User: The target is a bacterial methylated-DNA--protein-cysteine methyltransferase, a DNA repair protein. Where does this 83-residue minibinder sit on it?

Target: MNLLHVDTPVGRLGLAAQEDALAMVLLPGEAAPQGCHPAPTPLLREAARQLQAYFKRGLRLFDLPLAPAGTPFQLAVWEAVRGVPYGCTASYAHIAARAGRPGSARAAGAANGRNPLPLVTPCHRVVGSDGSLTGYRGGLALKRFLLDLEQGRASPGMPHG

Starting binder: SLIDYSEKELKKLEKEFEKILNKLFELYEKSKNSSKNPFDAEELEIILEDELYPFAREKNMSKKQSKKIKAKFFKKLREFLKQ

Predicted starting complex, target first:
């Protein structure tokens, strides 16, 4: 896979593409899979530009070709998660129902945690039915920061857009 | 490129995955003490498949060996749930 890193207010992110589609976003401190090599392709530069614009609150919807790898259920969950609007949240139960498995909130939560494309597939927008954050691949502090950013609340080190 | 692992290597990989299965058994046991939303068999099977797929993919496992490991671990989960 082709790889490009981008510096953001939350740290250095990795972007990995398979051919003409974004396959992975690596959160700060995550290692790239074996077989990734630096190649700043036009696709990866555009993905980096959109991520920078997102953190500056200049972009609410990513427009990138995506190629996440997963089971049919994982793909259905991630598709449902992409449907959660900027600045909004959805419960794990709601996501499970939209993925075709009502009653499987814990399975939807596990699939959400396996999201290969954090930010672009906005897994941080999925929360407990009581509003609790419960978990996040990049840690709860990052999840809270992203939700606050999208809701227009001040965050350390982030300028208002 | 897919890999056909030796029997010895497969045994090591199966031990790695048994940690995931043991975690699922633990989650199931904890949920039996919950009054609201205990795990059911279908949800556990979904989670098991969602864990096996990336494991096999990360190891570049051949399709034949992936099917064997999947069949083995689903059998173990179903046997556990019958108790």
């Amino acid at each position: 896979m082709n790889l490009l890193h981008v510096d953001t207010p939350v740290g250095r992110l990795g972007l990995a593409a398979q051919e003409d589609a974004l396959a992975m976003v690596l959160l700060p401190g995550e290692a790239a899979p074996q077989g990734c090599h630096p190649a700043p392709t036009p696709l990866l530069r555009e993905a980096a530009r959109q991520l920078q614009a997102y953190f500056k609150r200049g972009l609410r919807l990513f427009d990138l070709p995506l190629a996440p790898a997963g089971t049919p259920f994982q793909l259905a969950v991630w598709e449902a998660v992409r449907g959660v609007p900027y600045g909004c949240t959805a419960s794990y139960a709601h996501i499970a129902a939209r993925a075709g498995r009502p009653g499987s909130a814990r399975a939807a939560g596990a699939a959400n945690g396996r999201n290969p494309l954090p930010l672009v597939t906005p897994c941080h927008r999925v929360v407990g039915s009581d509003g609790s954050l419960t978990g996040y691949r990049g840690g709860l502090a990052l999840k809270r920061f992203l939700l606050d950013l999208e809701q227009g609340r001040a965050s350390p080190g982030m300028p208002h857009g | 490129s897919l890999i056909d692992y030796s029997e010895k290597e497969l045994k090591k990989l199966e031990k790695e995955f048994e940690k995931i299965l043991n975690k699922l058994f633990e989650l199931y046991e904890k949920s039996k003490n919950s009054s609201k939303n205990p795990f059911d068999a279908e949800e556990l099977e979904i989670i098991l498949e969602d864990e096996l797929y990336p494991f096999a993919r990360e190891k570049n496992m051949s399709k034949k060996q992936s099917k064997k490991i999947k069949a083995k671990f689903f059998k173990k989960l179903r046997e556990f749930l019958k108790q």

Advisor: The site spans two stretches of target loop and helix, Ala69 to Gln74 and Arg101 to Arg114, where small residues lie among three arginines. The binder covers it with its second helix and the preceding loop. All structures and outcomes here are computed predictions, unverified by measurement. Each step alters the best binder so far, called the parent.

User: What does Phe39Leu do?

Advisor: Predicted affinity rises, and this becomes the parent. Both side chains rest against target Arg106 from the binder's loop. Binder Pro38 loses its backbone hydrogen bond to that arginine, and binder Glu43 its packing there, so the contacts don't explain the gain.

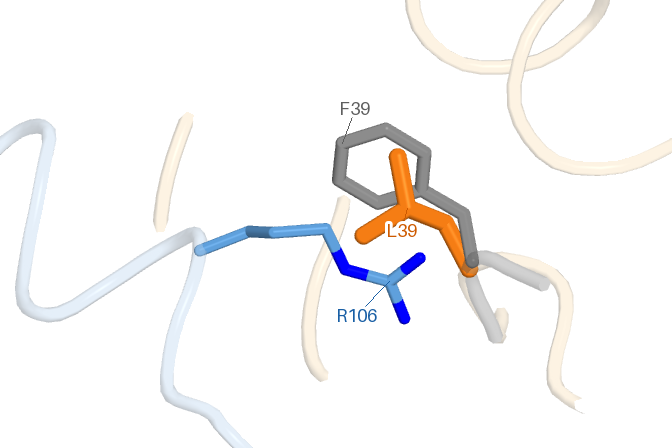
Phe39Leu beside target Arg106, with the old side chain gray, the new one orange and the target blue. Only one of the repeated predictions is pictured each time, with dashes for its possible hydrogen bonds; the text follows the consensus of the predictions, so the two can differ.

User: And Asp40Leu, next door?

Advisor: It brings a large predicted loss, so the parent stays. Binder Asp40 has no lasting target contact, yet the variant cannot be placed reliably. The aspartate may influence the loop's shape or charge.

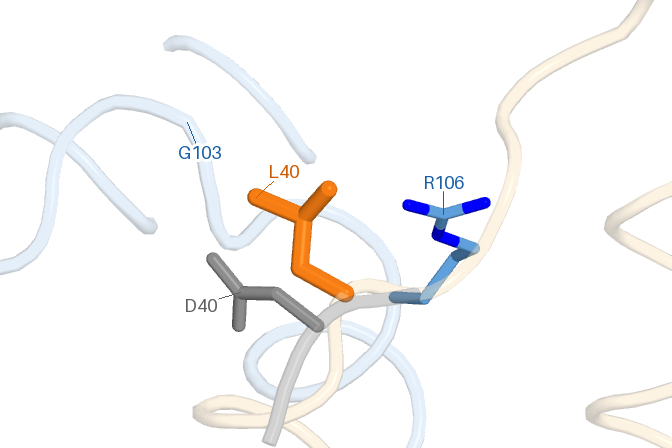
Asp40Leu laid onto the parent's pose, near target Gly103 and Arg106.

User: What about Glu42Asp + Tyr53Val?

Advisor: Predicted affinity falls sharply. In the parent's second helix, Glu42 forms a salt bridge with target Arg101, and Tyr53 lies against target Gly70 and Thr71. The variant has no dependable binding position. Both replacements may be too short, but their effects can't be separated.

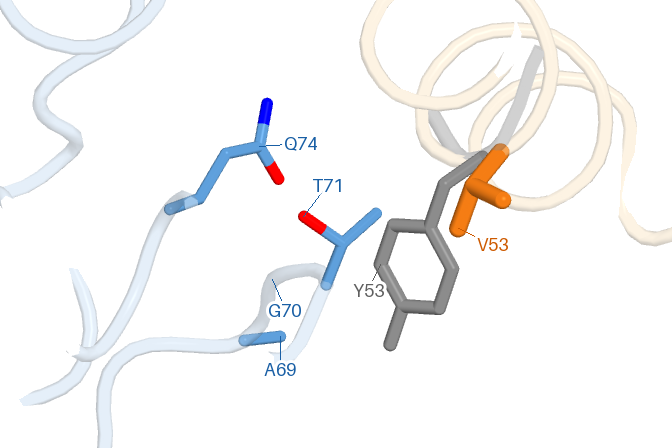
Tyr53Val overlaid on the parent's pose, near target Gly70 and Thr71.

User: How does Glu42Trp fare alone?

Advisor: The predicted loss is large, and placement becomes uncertain. A bulky, neutral ring cannot replace the salt bridge to target Arg101, which suggests that charge pairing matters here.

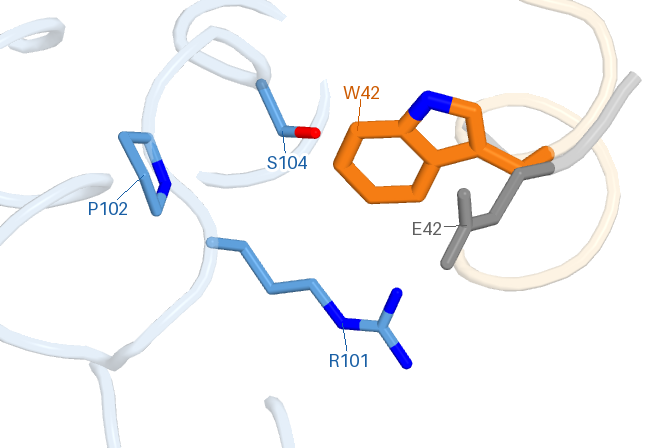
Glu42Trp on the parent's pose, with target Arg101, Pro102 and Ser104.

User: And Glu49Thr + Tyr53His?

Advisor: Predicted affinity falls steeply, with no convincing bound arrangement. Binder Glu49 only grazes target Thr71, while binder Tyr53 covers both it and Gly70. That makes the smaller ring the likelier cause, though this step doesn't isolate it.

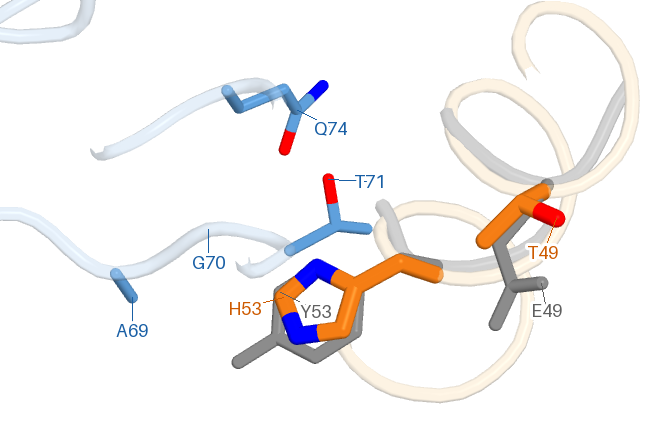
Glu49Thr + Tyr53His near target Gly70 and Thr71.

User: What happens with Leu39Val + Pro54His?

Advisor: A predicted gain makes this the new parent. Binder Val39 still leans on target Arg106. Binder His54 keeps proline's contact with target Arg114 and adds packing and a hydrogen bond with target Gln74. Binder Tyr53 gains a hydrogen bond to target Gly70's backbone, while binder Asp50 loses its backbone bond to Gln74 and binder Arg57 leaves target Ala69. Removing proline may also steady the helix, but neither substitution can take sole credit.

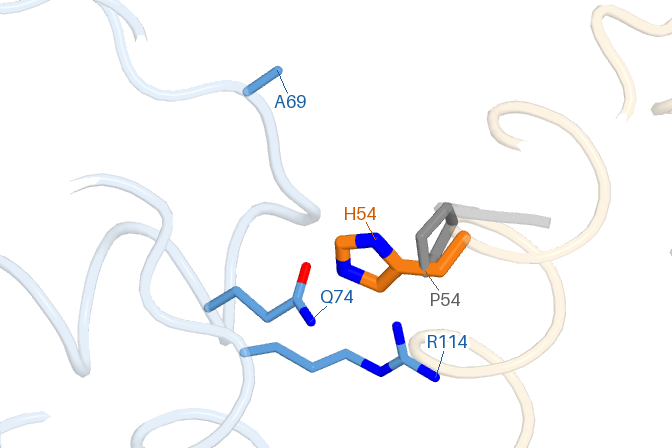
Pro54His with target Ala69, Gln74 and Arg114.

User: What does Asp50Glu do?

Advisor: Predicted affinity falls a long way. From the second helix, binder Asp50 hydrogen-bonds to target Thr71 and touches target Gln74. Glutamate keeps the charge but yields no reliable complex, perhaps because its extra carbon overshoots the threonine.

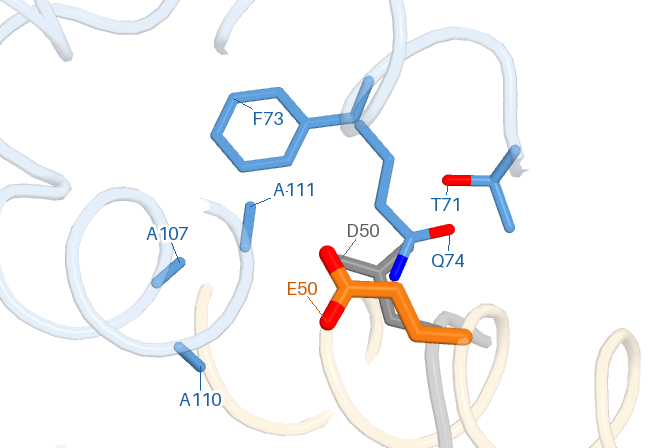
Asp50Glu among target Thr71, Phe73 and Gln74.

User: And Asp50His?

Advisor: This is also a large predicted loss, with the binder's position unresolved. Together with the glutamate result, it suggests that the space beside target Thr71 suits a short hydrogen-bond acceptor.

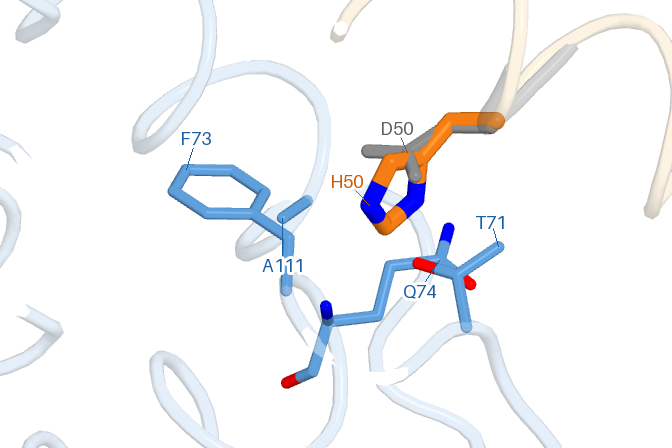
Asp50His laid onto the parent's pose, by target Thr71, Phe73 and Gln74.

User: What about Asp40Leu + Glu43Asp?

Advisor: Predicted affinity rises, and both are carried forward. Binder Leu40 just brushes target Gly103. Early in the second helix, Asp43 keeps glutamate's packing against target Ser104, Arg106 and Ala107 and its hydrogen bond to Ala107's backbone, but loses the salt bridge and backbone bond to Arg106. Binder Ile47 now meets target Ala110, and binder Asp50 settles against target Thr71, so the shorter acid may let the helix sit closer. Since Asp40Leu alone fares badly in an earlier parent, its effect seems to depend on its neighbours.

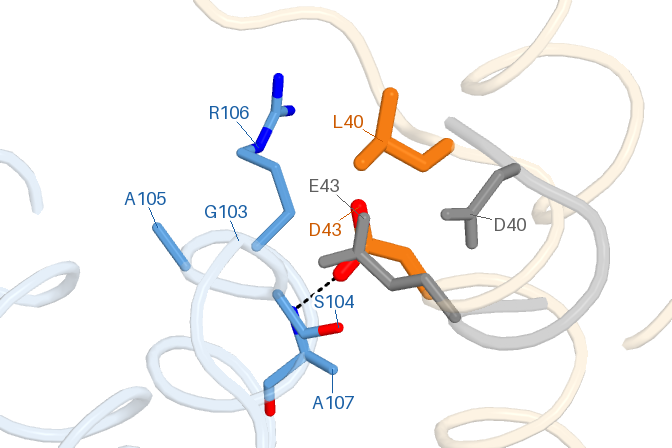
Asp40Leu + Glu43Asp along target Gly103 to Ala107.

User: How does Asp50Leu + Tyr53Ala fare?

Advisor: It gives a heavy predicted loss, and no trustworthy complex emerges. Neither new side chain can supply the parent's hydrogen bonds to target Thr71 and Gly70, and alanine lacks the ring's packing surface. Either change could be responsible.

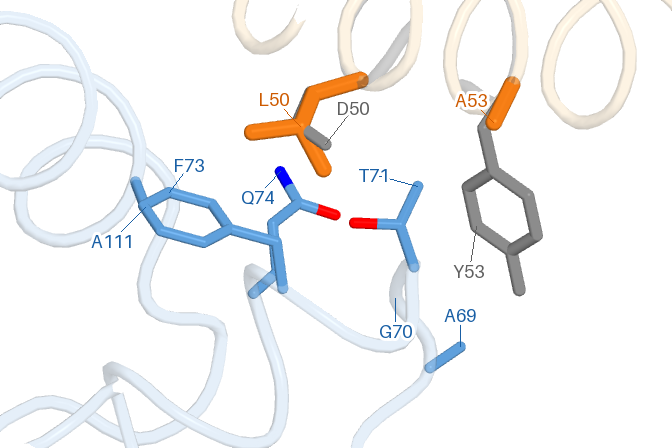
Asp50Leu + Tyr53Ala on the parent's pose, near target Gly70, Thr71 and Gln74.

User: And Leu40Phe + Glu51Ala?

Advisor: Predicted affinity falls markedly. Binder Phe40 reaches target Arg106, but binder Asn37 and Val39 lose their hold on it. In the helix, Ala51 gives up the salt bridge to target Arg114. The disturbed loop, the missing charge or both may be to blame.

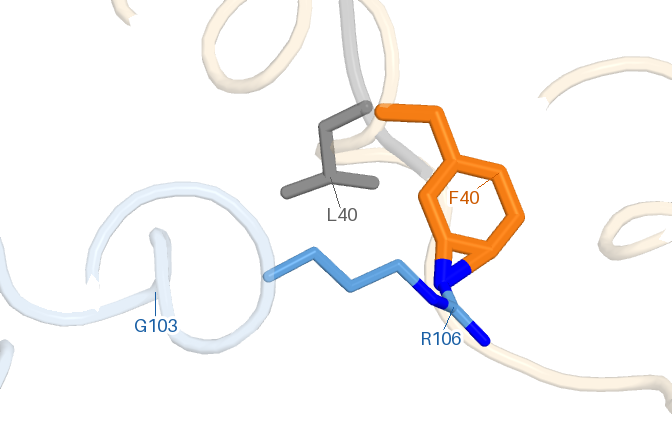
Leu40Phe beside target Gly103 and Arg106.

User: What does Ala56Phe + Ser66Ala do?

Advisor: Predicted affinity is essentially unchanged, and the parent is kept. These positions, in the binder's second and third helices, make no consistent target contact before or after.

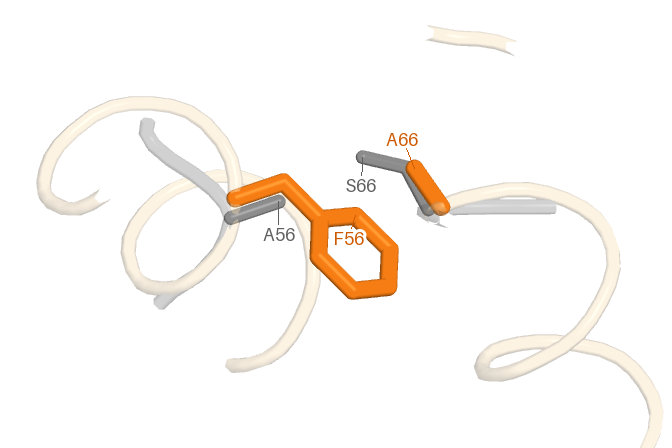
Ala56Phe + Ser66Ala, with no target residue close enough to draw.

User: What about Asp43Tyr + His54Glu?

Advisor: A large predicted loss follows, without a credible placement. Tyrosine may crowd the target backbone at Ala107, where binder Asp43 fits, and glutamate may not reproduce binder His54's contacts with target Gln74 and Arg114. Their shares are unknown.

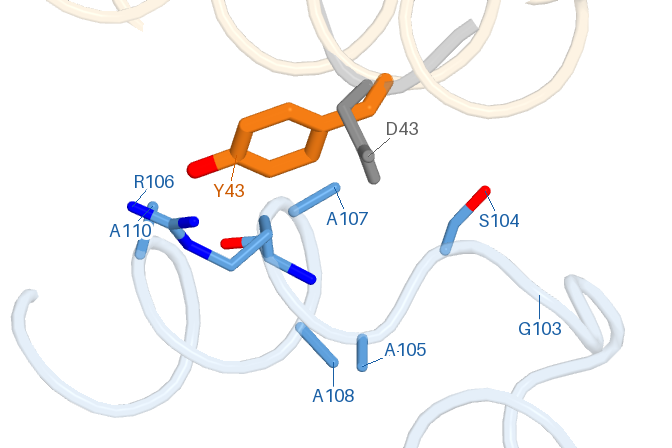
Asp43Tyr overlaid on the parent's pose, by target Ser104, Arg106 and Ala107.

User: And Asp43Glu by itself?

Advisor: Predicted affinity falls sharply. Glutamate keeps the same packing and hydrogen-bonds to the backbone of target Ala105 and Arg106 as well as Ala107, so the contacts don't account for it. This step does isolate a preference for aspartate in a binder carrying Leu40, and it shows that added hydrogen bonds need not improve a design.

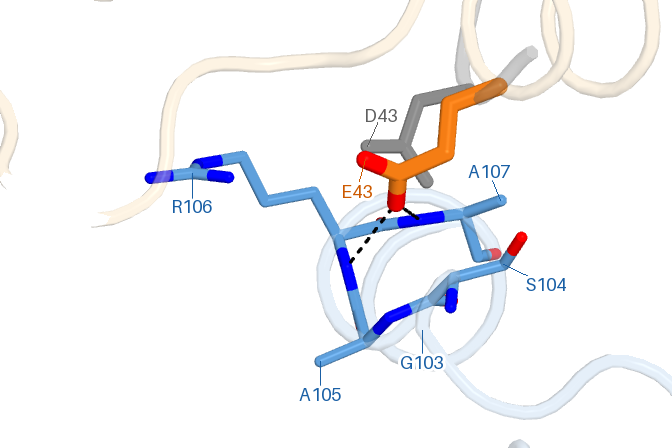
Asp43Glu with target Ala105, Arg106 and Ala107.

User: What happens with Asp43Thr + Tyr53Phe?

Advisor: The pair produces a large predicted loss. Binder Thr43 hydrogen-bonds to target Ser104 instead of Ala107's backbone. Binder Phe53 lies along target Ala69 to Thr71 but lacks the hydroxyl to bond with Gly70. Binder Ser31 gains a hydrogen bond to target Arg106, while binder Asn37 and Val39 let go of it and binder Ile47 leaves target Ala110. The bonds to the target's backbone may help align the whole interface.

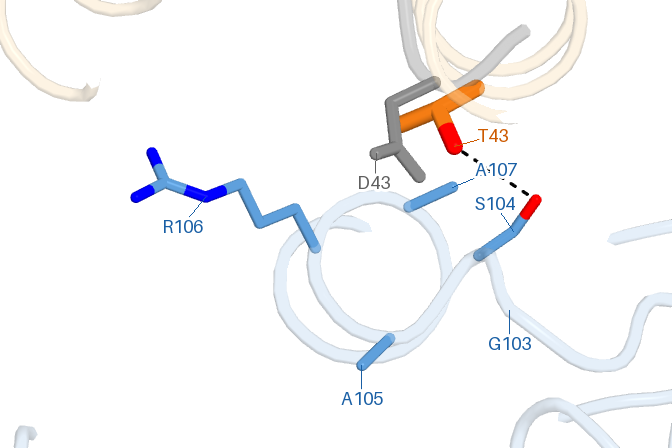
Asp43Thr near target Ser104, Arg106 and Ala107.

User: And Asp43Ile?

Advisor: Predicted affinity falls far below the parent's, and the binder finds no clear seat. Isoleucine's branched, nonpolar side chain cannot accept the hydrogen bond from target Ala107's backbone, which probably contributes.

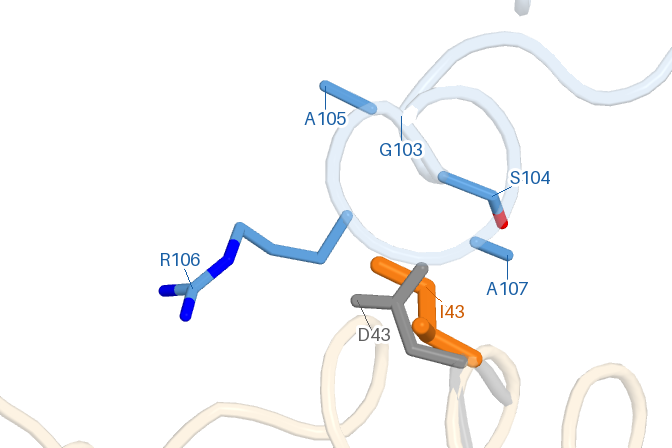
Asp43Ile laid onto the parent's pose, along target Gly103 to Ala107.

User: What about Asp43His?

Advisor: Again the predicted loss is large, with no well-defined complex. Histidine can hydrogen-bond, but the backbone amides at the start of the target helix around Ala107 probably suit a compact, negative group better.

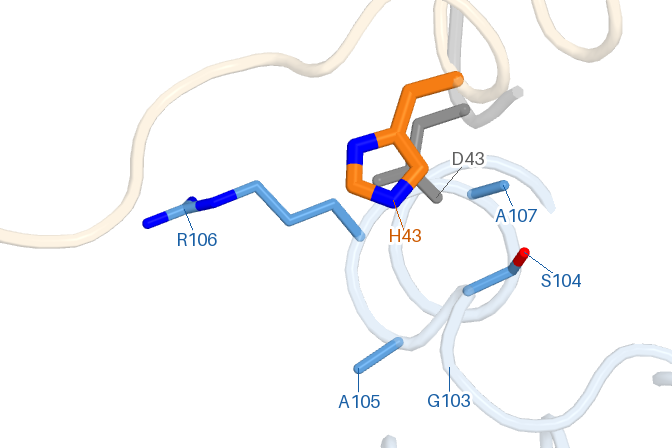
Asp43His beside target Ser104, Arg106 and Ala107.

User: How does Tyr53Leu fare?

Advisor: Predicted affinity falls steeply, leaving the binding position in doubt. Leucine offers neither the flat ring that covers target Gly70 and Thr71 nor the hydroxyl that bonds to Gly70's backbone. Hydrophobicity alone appears insufficient.

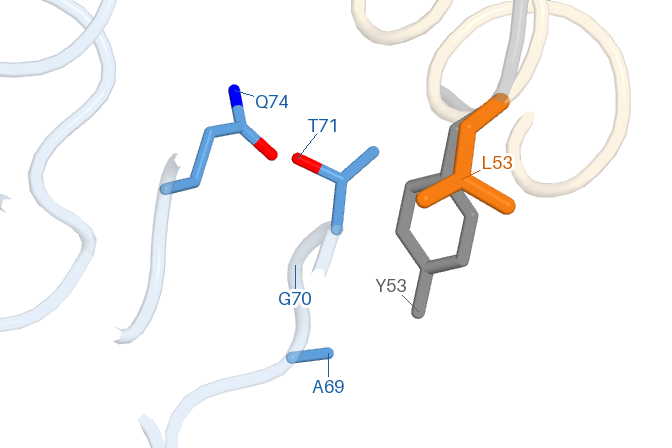
Tyr53Leu on the parent's pose, near target Gly70 and Thr71.

User: Which design is best overall, and what does this target want?

Advisor: The best carries Phe39Val + Asp40Leu + Glu43Asp + Pro54His, a large predicted gain over the start, and its interface is modelled with confidence.

Best binder: SLIDYSEKELKKLEKEFEKILNKLFELYEKSKNSSKNPVLAEDLEIILEDELYHFAREKNMSKKQSKKIKAKFFKKLREFLKQ

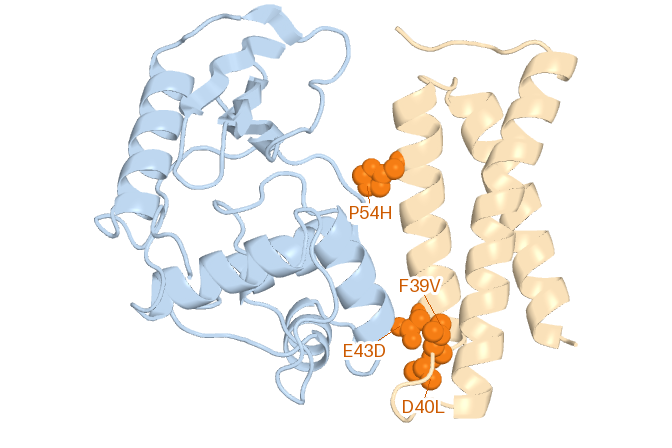
The whole complex, with the target pale blue, the binder pale orange and side chains that differ from the start as orange spheres.

The predictions favor a helix with short acids at two binder positions: Asp43 against the backbone of target Ala107, and Asp50 against target Thr71. Between them, binder Ile46 and Ile47 provide nonpolar packing across target Phe73, Ala107 and Ala110, though no step varies them. Binder Tyr53 supplies a ring and hydroxyl for target Gly70, and binder His54 a polar ring for target Gln74.

Around that core, the favored design pairs acids with the target's arginines: binder Glu42 with Arg101, and binder Glu51 and Glu58 with Arg114. Its loop holds target Arg106 through Asn37 and a small hydrophobic Val39, while its Arg57 rests on target Ala69.

The predictions argue against longer or bulkier side chains at binder positions 43 and 50, replacing Tyr53, removing the acids that face the arginines, and using Leu40 without Asp43.